Target, an AB hydrolase-1 domain-containing protein from Adineta steineri (possibly one domain of it): MPVVIKERNVSCIWGGTLTGILLTNDAIPTDQTNEKTIKIIGIHGWLDNLNSLLPVAKQLIDRHPNYEIYLYDRAGHGFSSHLPQGFNYSAMHNLQDLRTVIQSLRWNKEQFSIIGHSYGAMLGTVVCTFRIYFRCVYSGLFCI

Starting antibody Fv: VH: EVQLVESGGGLVQPGGSLRLSCAASGFTIDDYAMSWVRQAPGKGLEWVATISPGGGSTYYLDSVKGRFTISRDSSKNTLYLQMNSLRAEDTAVYYCAPKFYVSGHYWGQGTLVTVSS VL: DIQMTQSPSSLSASVGDRVTITCKASQNIGSLLAWYQQKPGKAPKTLIYLADTLETGVPSRFSGSGSGTDFTLTISSLQPEDFATYFCLQNQVSSSTFGQGTKVEIK

The two are predicted to dock like this:
Amino acid sequence: MPVVIKERNVSCIWGGTLTGILLTNDAIPTDQTNEKTIKIIGIHGWLDNLNSLLPVAKQLIDRHPNYEIYLYDRAGHGFSSHLPQGFNYSAMHNLQDLRTVIQSLRWNKEQFSIIGHSYGAMLGTVVCTFRIYFRCVYSGLFCI
Amino acid sequence: EVQLVESGGGLVQPGGSLRLSCAASGFTIDDYAMSWVRQAPGKGLEWVATISPGGGSTYYLDSVKGRFTISRDSSKNTLYLQMNSLRAEDTAVYYCAPKFYVSGHYWGQGTLVTVSS
Amino acid sequence: DIQMTQSPSSLSASVGDRVTITCKASQNIGSLLAWYQQKPGKAPKTLIYLADTLETGVPSRFSGSGSGTDFTLTISSLQPEDFATYFCLQNQVSSSTFGQGTKVEIK
């Protein structure tokens, strides 16, 4: 049960803030220096928020103490800022925000994976399949 | 470490105005959704208003819409509630609170607003 | 709007008792539910967030459970400092709704 959850927000160049949480495991195995941290970004679906992925993320952290999972609310969802007047909630804007998230976490120079539900899984597939970030190792769809 | 100090309350006649302030430290107010919550004497807690991170959206309890305005000043790390056309039922202790997912319900000591002839 | 129905409205208990307080949402709120403690003349204090996660510094005798619409706060062994009023809160950006509160009194 040693899942640790910390608030970790991301400031965006369009002036808003994306609200997110970082999940880690506080239990440390005796040979931890040999275990590589597995970094995962969770992206929620249409008209949803990071809460939809929270149960899965907690289970993954409980089962895999070396996982580090970041869940965030996309612009206009959950506790995150809405886009300014005149901006569109397009897939391209969501991908730009995801780039900002990756850079804010400093995961742009590390291997990471994406899990997602529905629309969020589509964004993950785009990132990993079209090599927008060559360090994206896997993306997965979770049916909730 | 998070601290919230509400001020600006007092005695005011019906129809009057007050501006409440909430000075925040230990976090950047613009990065979080912020709320005002009130508690009438001997009553439960009632949400009043919320402002989104970055300030793009505001939300209000129906009974205060058009009379109250939530705002903030990023340079002073301070949240405000402008209260106009005050009514006796607005009498309460007013608290500000950030909306955190994790540690997100810190409360100040509140500021008392009394609306009475 | 989401209604939060909290029960019981009050209860009497002795030190060492197990206390259970429930909160029911009129709509599915997932896990966006918090529990607060309030003593007379004091501001509310967060006990539990995200339905089941203890706030830092809160004693482990407090626990939360539930998701969707039905939520429970449990105090496994009531202590003298736990006599207070307890509130649940659904915590969305567009609105927040508190339960009516449960006053826990000494028997």

The site spans strand residues V3 to N9, a helical stretch from N51 to K58, and loops that include T19 and G78 to H82. Antibody residues are marked VH or VL and numbered sequentially along each chain; unmarked residues are the target's. All structures and binding effects described here are computed, not measured.

## Variant 1

VH Y32R+A33I+S57V is predicted to bind more tightly than the starting design and becomes the current lead. VH R32 forms a salt bridge with E7, where tyrosine only packed, and VH I33 reaches F79, which alanine did not. VH V57 gives up serine's hydrogen bond to H82. The pose shifts, bringing VH Y59 against G78 and F79. Charge pairing and added nonpolar contact plausibly help, but their contributions cannot be separated.

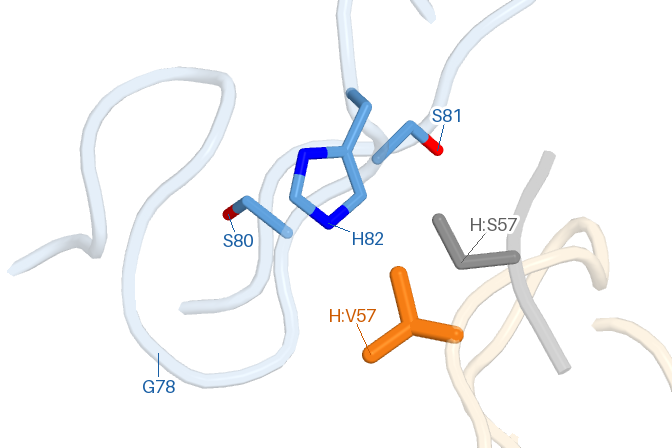
VH S57V beside target G78, S80, S81 and H82, with the old side chain gray, the new one orange and the target blue. These views use one predicted model apiece and draw its polar contacts as dashes; the description keeps to bonds found in a majority of the models.

## Variant 2

With VH V57M+Y101S and VL T53I, predicted affinity falls sharply, and no reliable pose emerges. In the current lead, VH Y101 rests against L50, N51 and F79, and VL T53 hydrogen-bonds to K58. Serine lacks the ring and isoleucine the hydroxyl, so either loss may matter.

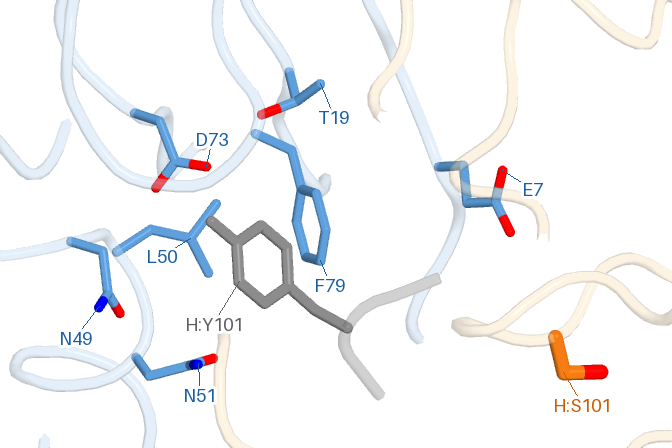
VH Y101S, overlaid on the earlier pose, near target L50, N51 and F79.

## Variant 3

VH G54E alone is computed to be strongly unfavorable. The glycine only grazes T17, and the variant cannot be placed with confidence. This loop position may lack room for a charged side chain, or may need glycine's backbone flexibility.

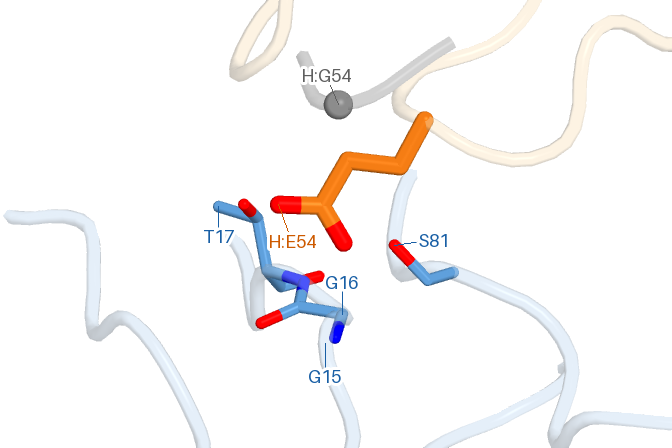
VH G54E, overlaid on the earlier pose, near target G15, G16, T17 and S81.

## Variant 4

VH Y101A with VL L50F is predicted to bind more weakly. Alanine loses the tyrosine's contacts with L50, N51 and F79. VL F50 keeps L54 and also reaches I5 and K58, but this apparently does not compensate.

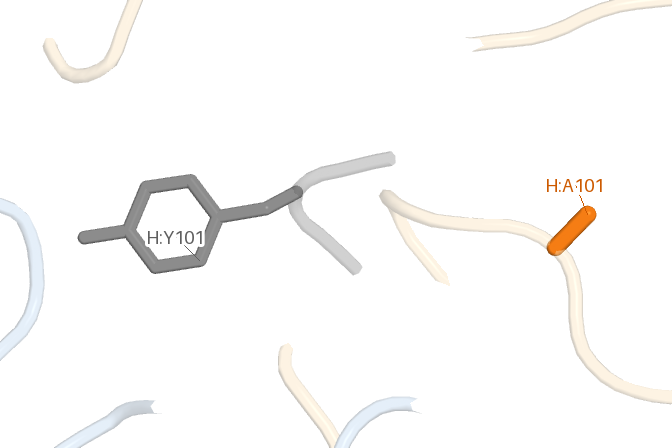
VH Y101A, with the old binder overlaid on the new pose and no target residue close enough to draw.

## Variant 5

VH I33Y+Y101R is strongly disfavored by the calculation and yields no dependable pose. Both original residues lie against F79. Tyrosine may crowd it from VH 33, while arginine at VH 101 would bring a charge to a largely nonpolar patch.

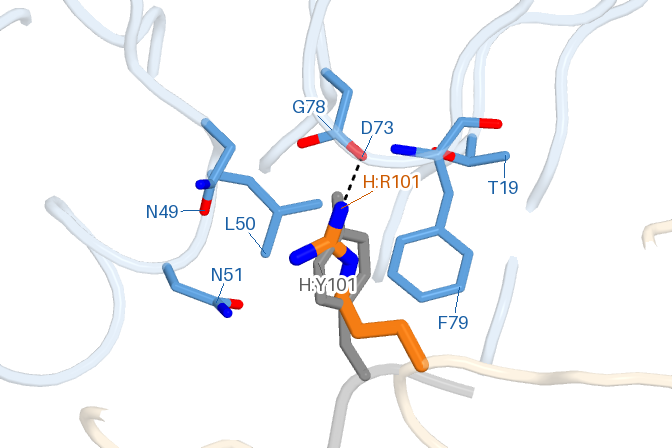
VH Y101R near target L50, N51 and F79.

## Variant 6

VH F100K is predicted to be harmless, with no clear gain, and is not retained. Like phenylalanine, lysine barely reaches E7 and forms no salt bridge. Placing an opposite charge nearby is evidently not enough.

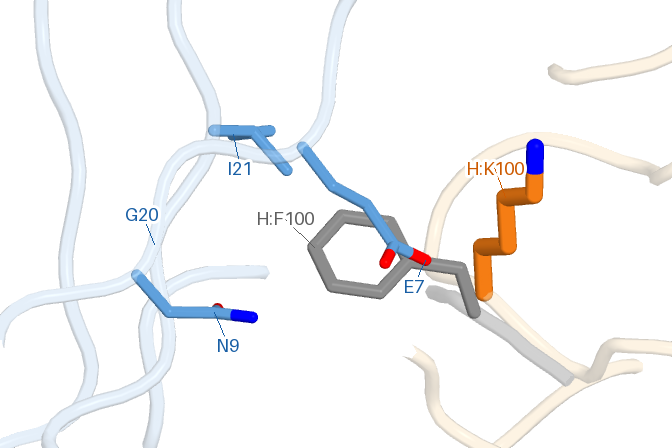
VH F100K near target E7, N9 and I21.

## Variant 7

Predicted affinity falls with VH D31S+P53R+V57S. VH R53 replaces proline's packing on T19 with a hydrogen bond and forms a salt bridge with E7, while VH S57 only brushes H82. However, VH 31 loses its backbone hydrogen bond to N9, and the pose shifts, taking VH Y59 off G78 and F79. These losses may outweigh the new charge pair.

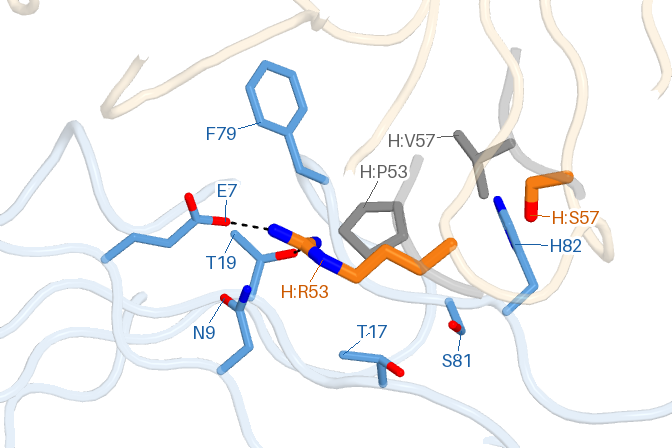
VH P53R+V57S near target E7, T17, T19 and H82.

## Variant 8

VL L50M+V93L is computed to be unfavorable. Methionine keeps L54 and adds K58, while leucine keeps G78 and F79 and adds N49. Both larger or longer side chains touch more of the target, so the contacts do not explain the decline.

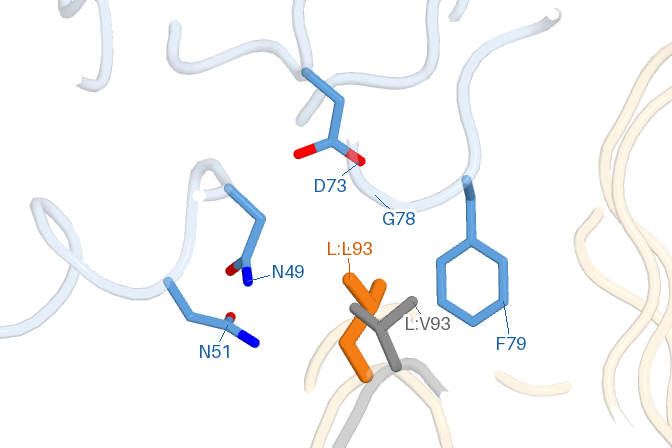
VL V93L near target N49, G78 and F79.

## Variant 9

VH R32Y+F100K with VL L50W is predicted to be very harmful, and the pose becomes uncertain. VH F100K was tolerated alone. The likelier causes are removing the arginine that pairs with E7 and forcing a bulky indole against L54.

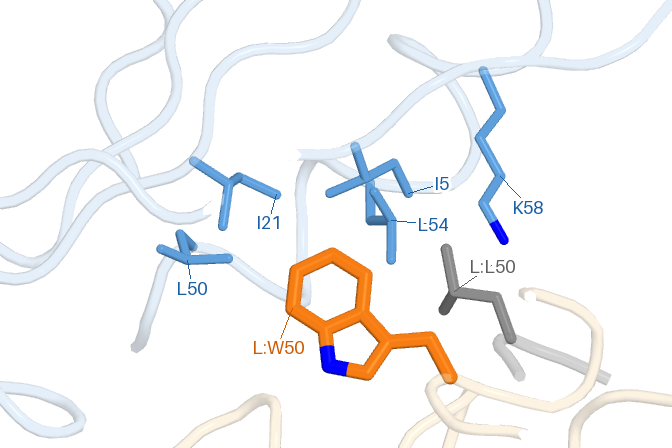
VL L50W near target I5, L54 and K58.

## Variant 10

VH R32Y with VL V93W is predicted to bind more weakly. The E7 salt bridge reverts to simple packing, and tryptophan adds N49 to valine's contacts. The pose shifts, and VH P53 leaves T19 while VH Y59 leaves G78 and F79, undoing contacts gained in variant 1.

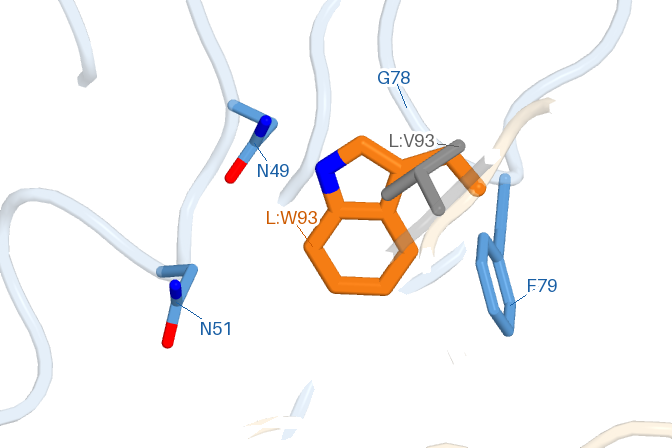
VL V93W near target N49, N51, G78 and F79.

## Variant 11

The calculation disfavors VL D52G+V93L. Glycine removes the salt bridge to K58, and the VL T53 hydrogen bond to that lysine also disappears. Losing this charge pair is a plausible cause, although VL L93, again reaching N49, was also present in the unfavorable variant 8.

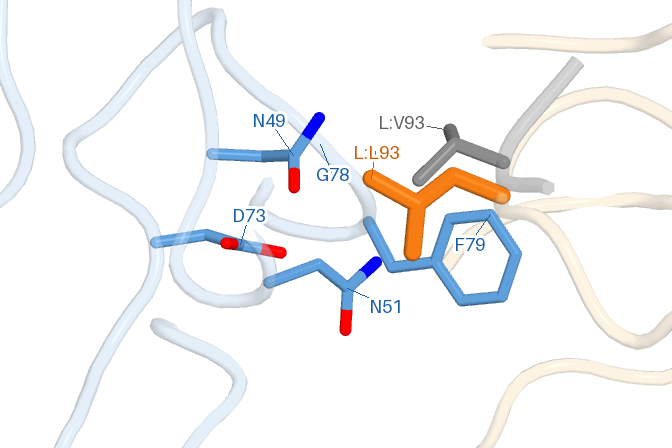
VL V93L near target N49, G78 and F79.

## Variant 12

VH D30S is predicted to be helpful and joins the current lead. Neither aspartate nor serine makes steady contact with the target, and the VL T53 hydrogen bond to K58 is lost, so the contacts do not account for the gain. Reduced long-range repulsion from E7 is one possibility.

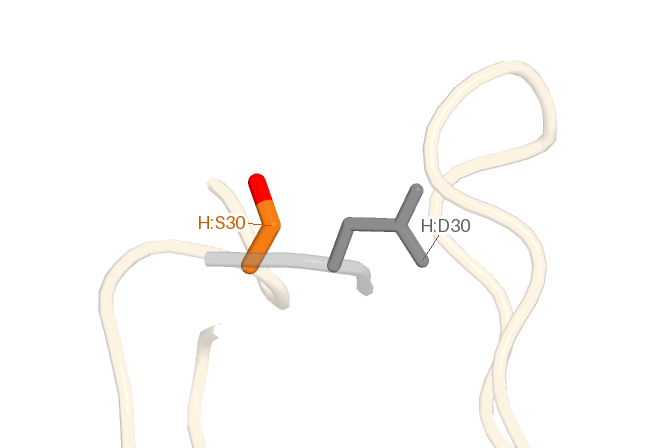
VH D30S, with no target residue close enough to draw.

## Variant 13

Predicted affinity rises with VL G30L+Q92R, and both mutations are carried forward. Neither position previously held a steady contact. VL L30 now packs against S52 and I144, while VL R92 forms a salt bridge with D48 and a backbone hydrogen bond to N49. VL L32 gains L54 and P55, though VL V93 leaves G78 and F79. The benefit probably comes from wider coverage of the helix, the new charge pair, or both.

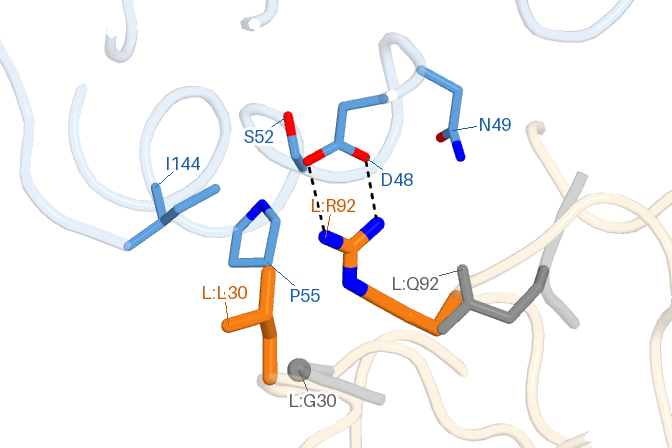
VL G30L+Q92R near target D48, N49, S52, P55 and I144, with the old binder overlaid on the new pose.

## Variant 14

VL S31V+L50Y is predicted to be harmful. Valine touches P55 as serine did, and tyrosine adds I5 to leucine's contacts with L54 and K58. Elsewhere, the VH R32 salt bridge breaks, VH K99 leaves F79 and VH Y101 leaves L50. A ring at VL 50 may disturb how the heavy chain sits.

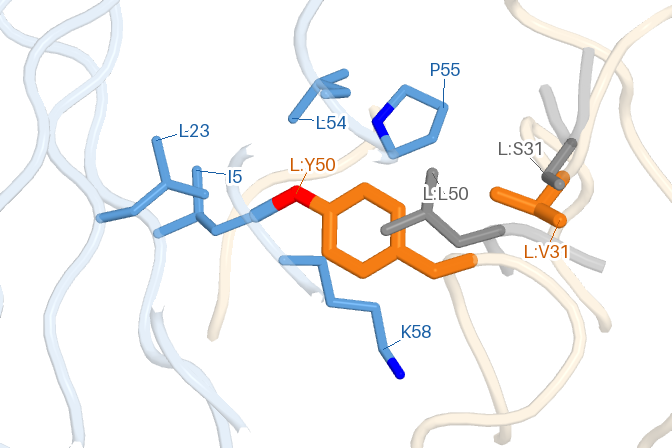
VL S31V+L50Y near target I5, L54, P55 and K58.

## Variant 15

VL Y49L+S94H leaves predicted affinity about unchanged and is not adopted. Leucine loses the framework tyrosine's faint contact with V3 and I5, and histidine lies against F79 as serine did. Neither exchange alters much locally.

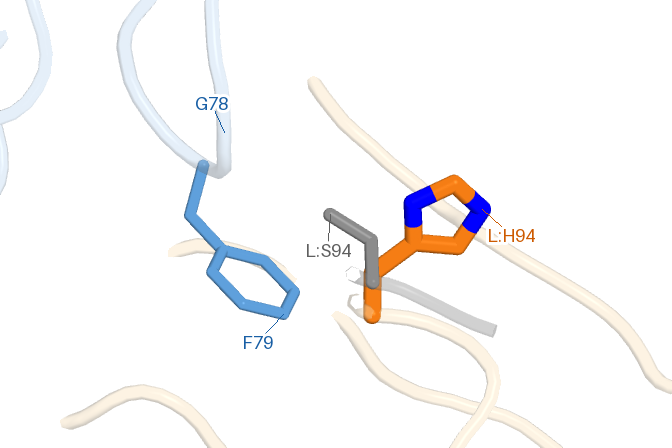
VL S94H beside target G78 and F79.

## Variant 16

VH T50K+S52T is predicted to bind far more weakly. Both positions touch F79 before and after, so the contacts alone do not explain so large a drop. A lysine charge or an extra methyl group may fit poorly beside this ring.

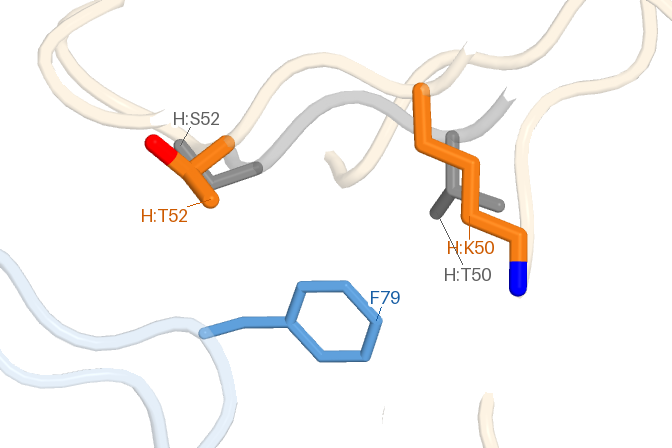
VH T50K+S52T beside target F79.

## Variant 17

VL L32I+S94Q is favored by the calculation and becomes the current lead. Isoleucine retains leucine's contacts with N51, L54 and P55, and glutamine extends from F79 to G78. VH Y101 leaves L50 and F79 to hydrogen-bond with N51 and pack on L54, while VH S103 pairs backbone to backbone with I5. The VH R32 salt bridge is lost, which suggests that a better fit elsewhere can outweigh it.

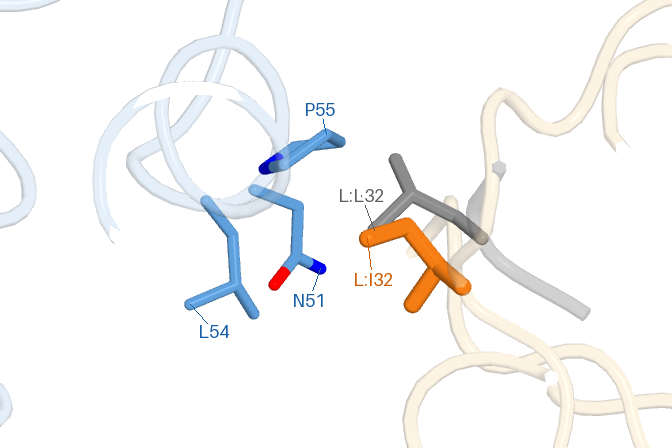
VL L32I beside target N51, L54 and P55.

## The resulting design

Variant 17 is the best design overall, combining VH D30S+Y32R+A33I+S57V with VL G30L+L32I+Q92R+S94Q. It is predicted to bind much more tightly than the starting design, with a confidently modelled interface.

Final sequence: VH: EVQLVESGGGLVQPGGSLRLSCAASGFTISDRIMSWVRQAPGKGLEWVATISPGGGVTYYLDSVKGRFTISRDSSKNTLYLQMNSLRAEDTAVYYCAPKFYVSGHYWGQGTLVTVSS VL: DIQMTQSPSSLSASVGDRVTITCKASQNILSILAWYQQKPGKAPKTLIYLADTLETGVPSRFSGSGSGTDFTLTISSLQPEDFATYFCLQNRVQSSTFGQGTKVEIK

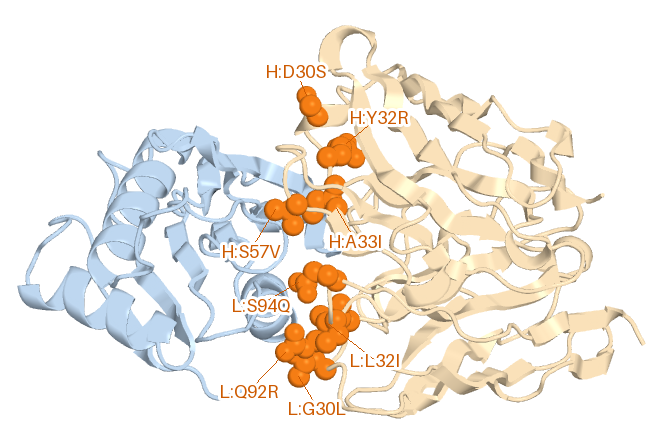
The whole final complex, with the target pale blue, the binder pale orange and side chains that differ from the start shown as orange spheres.

## What this target wants

The predictions favor close packing around F79, supplied by VH I33, T50, S52 and Y59 and by VL Q94. Along the helix, they favor aliphatic side chains at VL 30, 32 and 50, with VH Y101 meeting N51 and L54. Charge pairs join VL R92 to D48 and VL D52 to K58. The strand is held by VH V102 packing on I5 and by backbone hydrogen bonds from VH D31, I33 and S103. Arginine is preferred beside E7 at VH 32, although its salt bridge does not persist, and serine is preferred to aspartate at VH 30.

The calculations argue against glutamate at VH 54 and the VH T50K+S52T pair. Every variant that replaces VH Y101, VL L50 or VL V93 is also disfavored, though none of those mutations was tested alone. Throughout, extra bulk or an additional salt bridge is no guarantee of higher predicted affinity.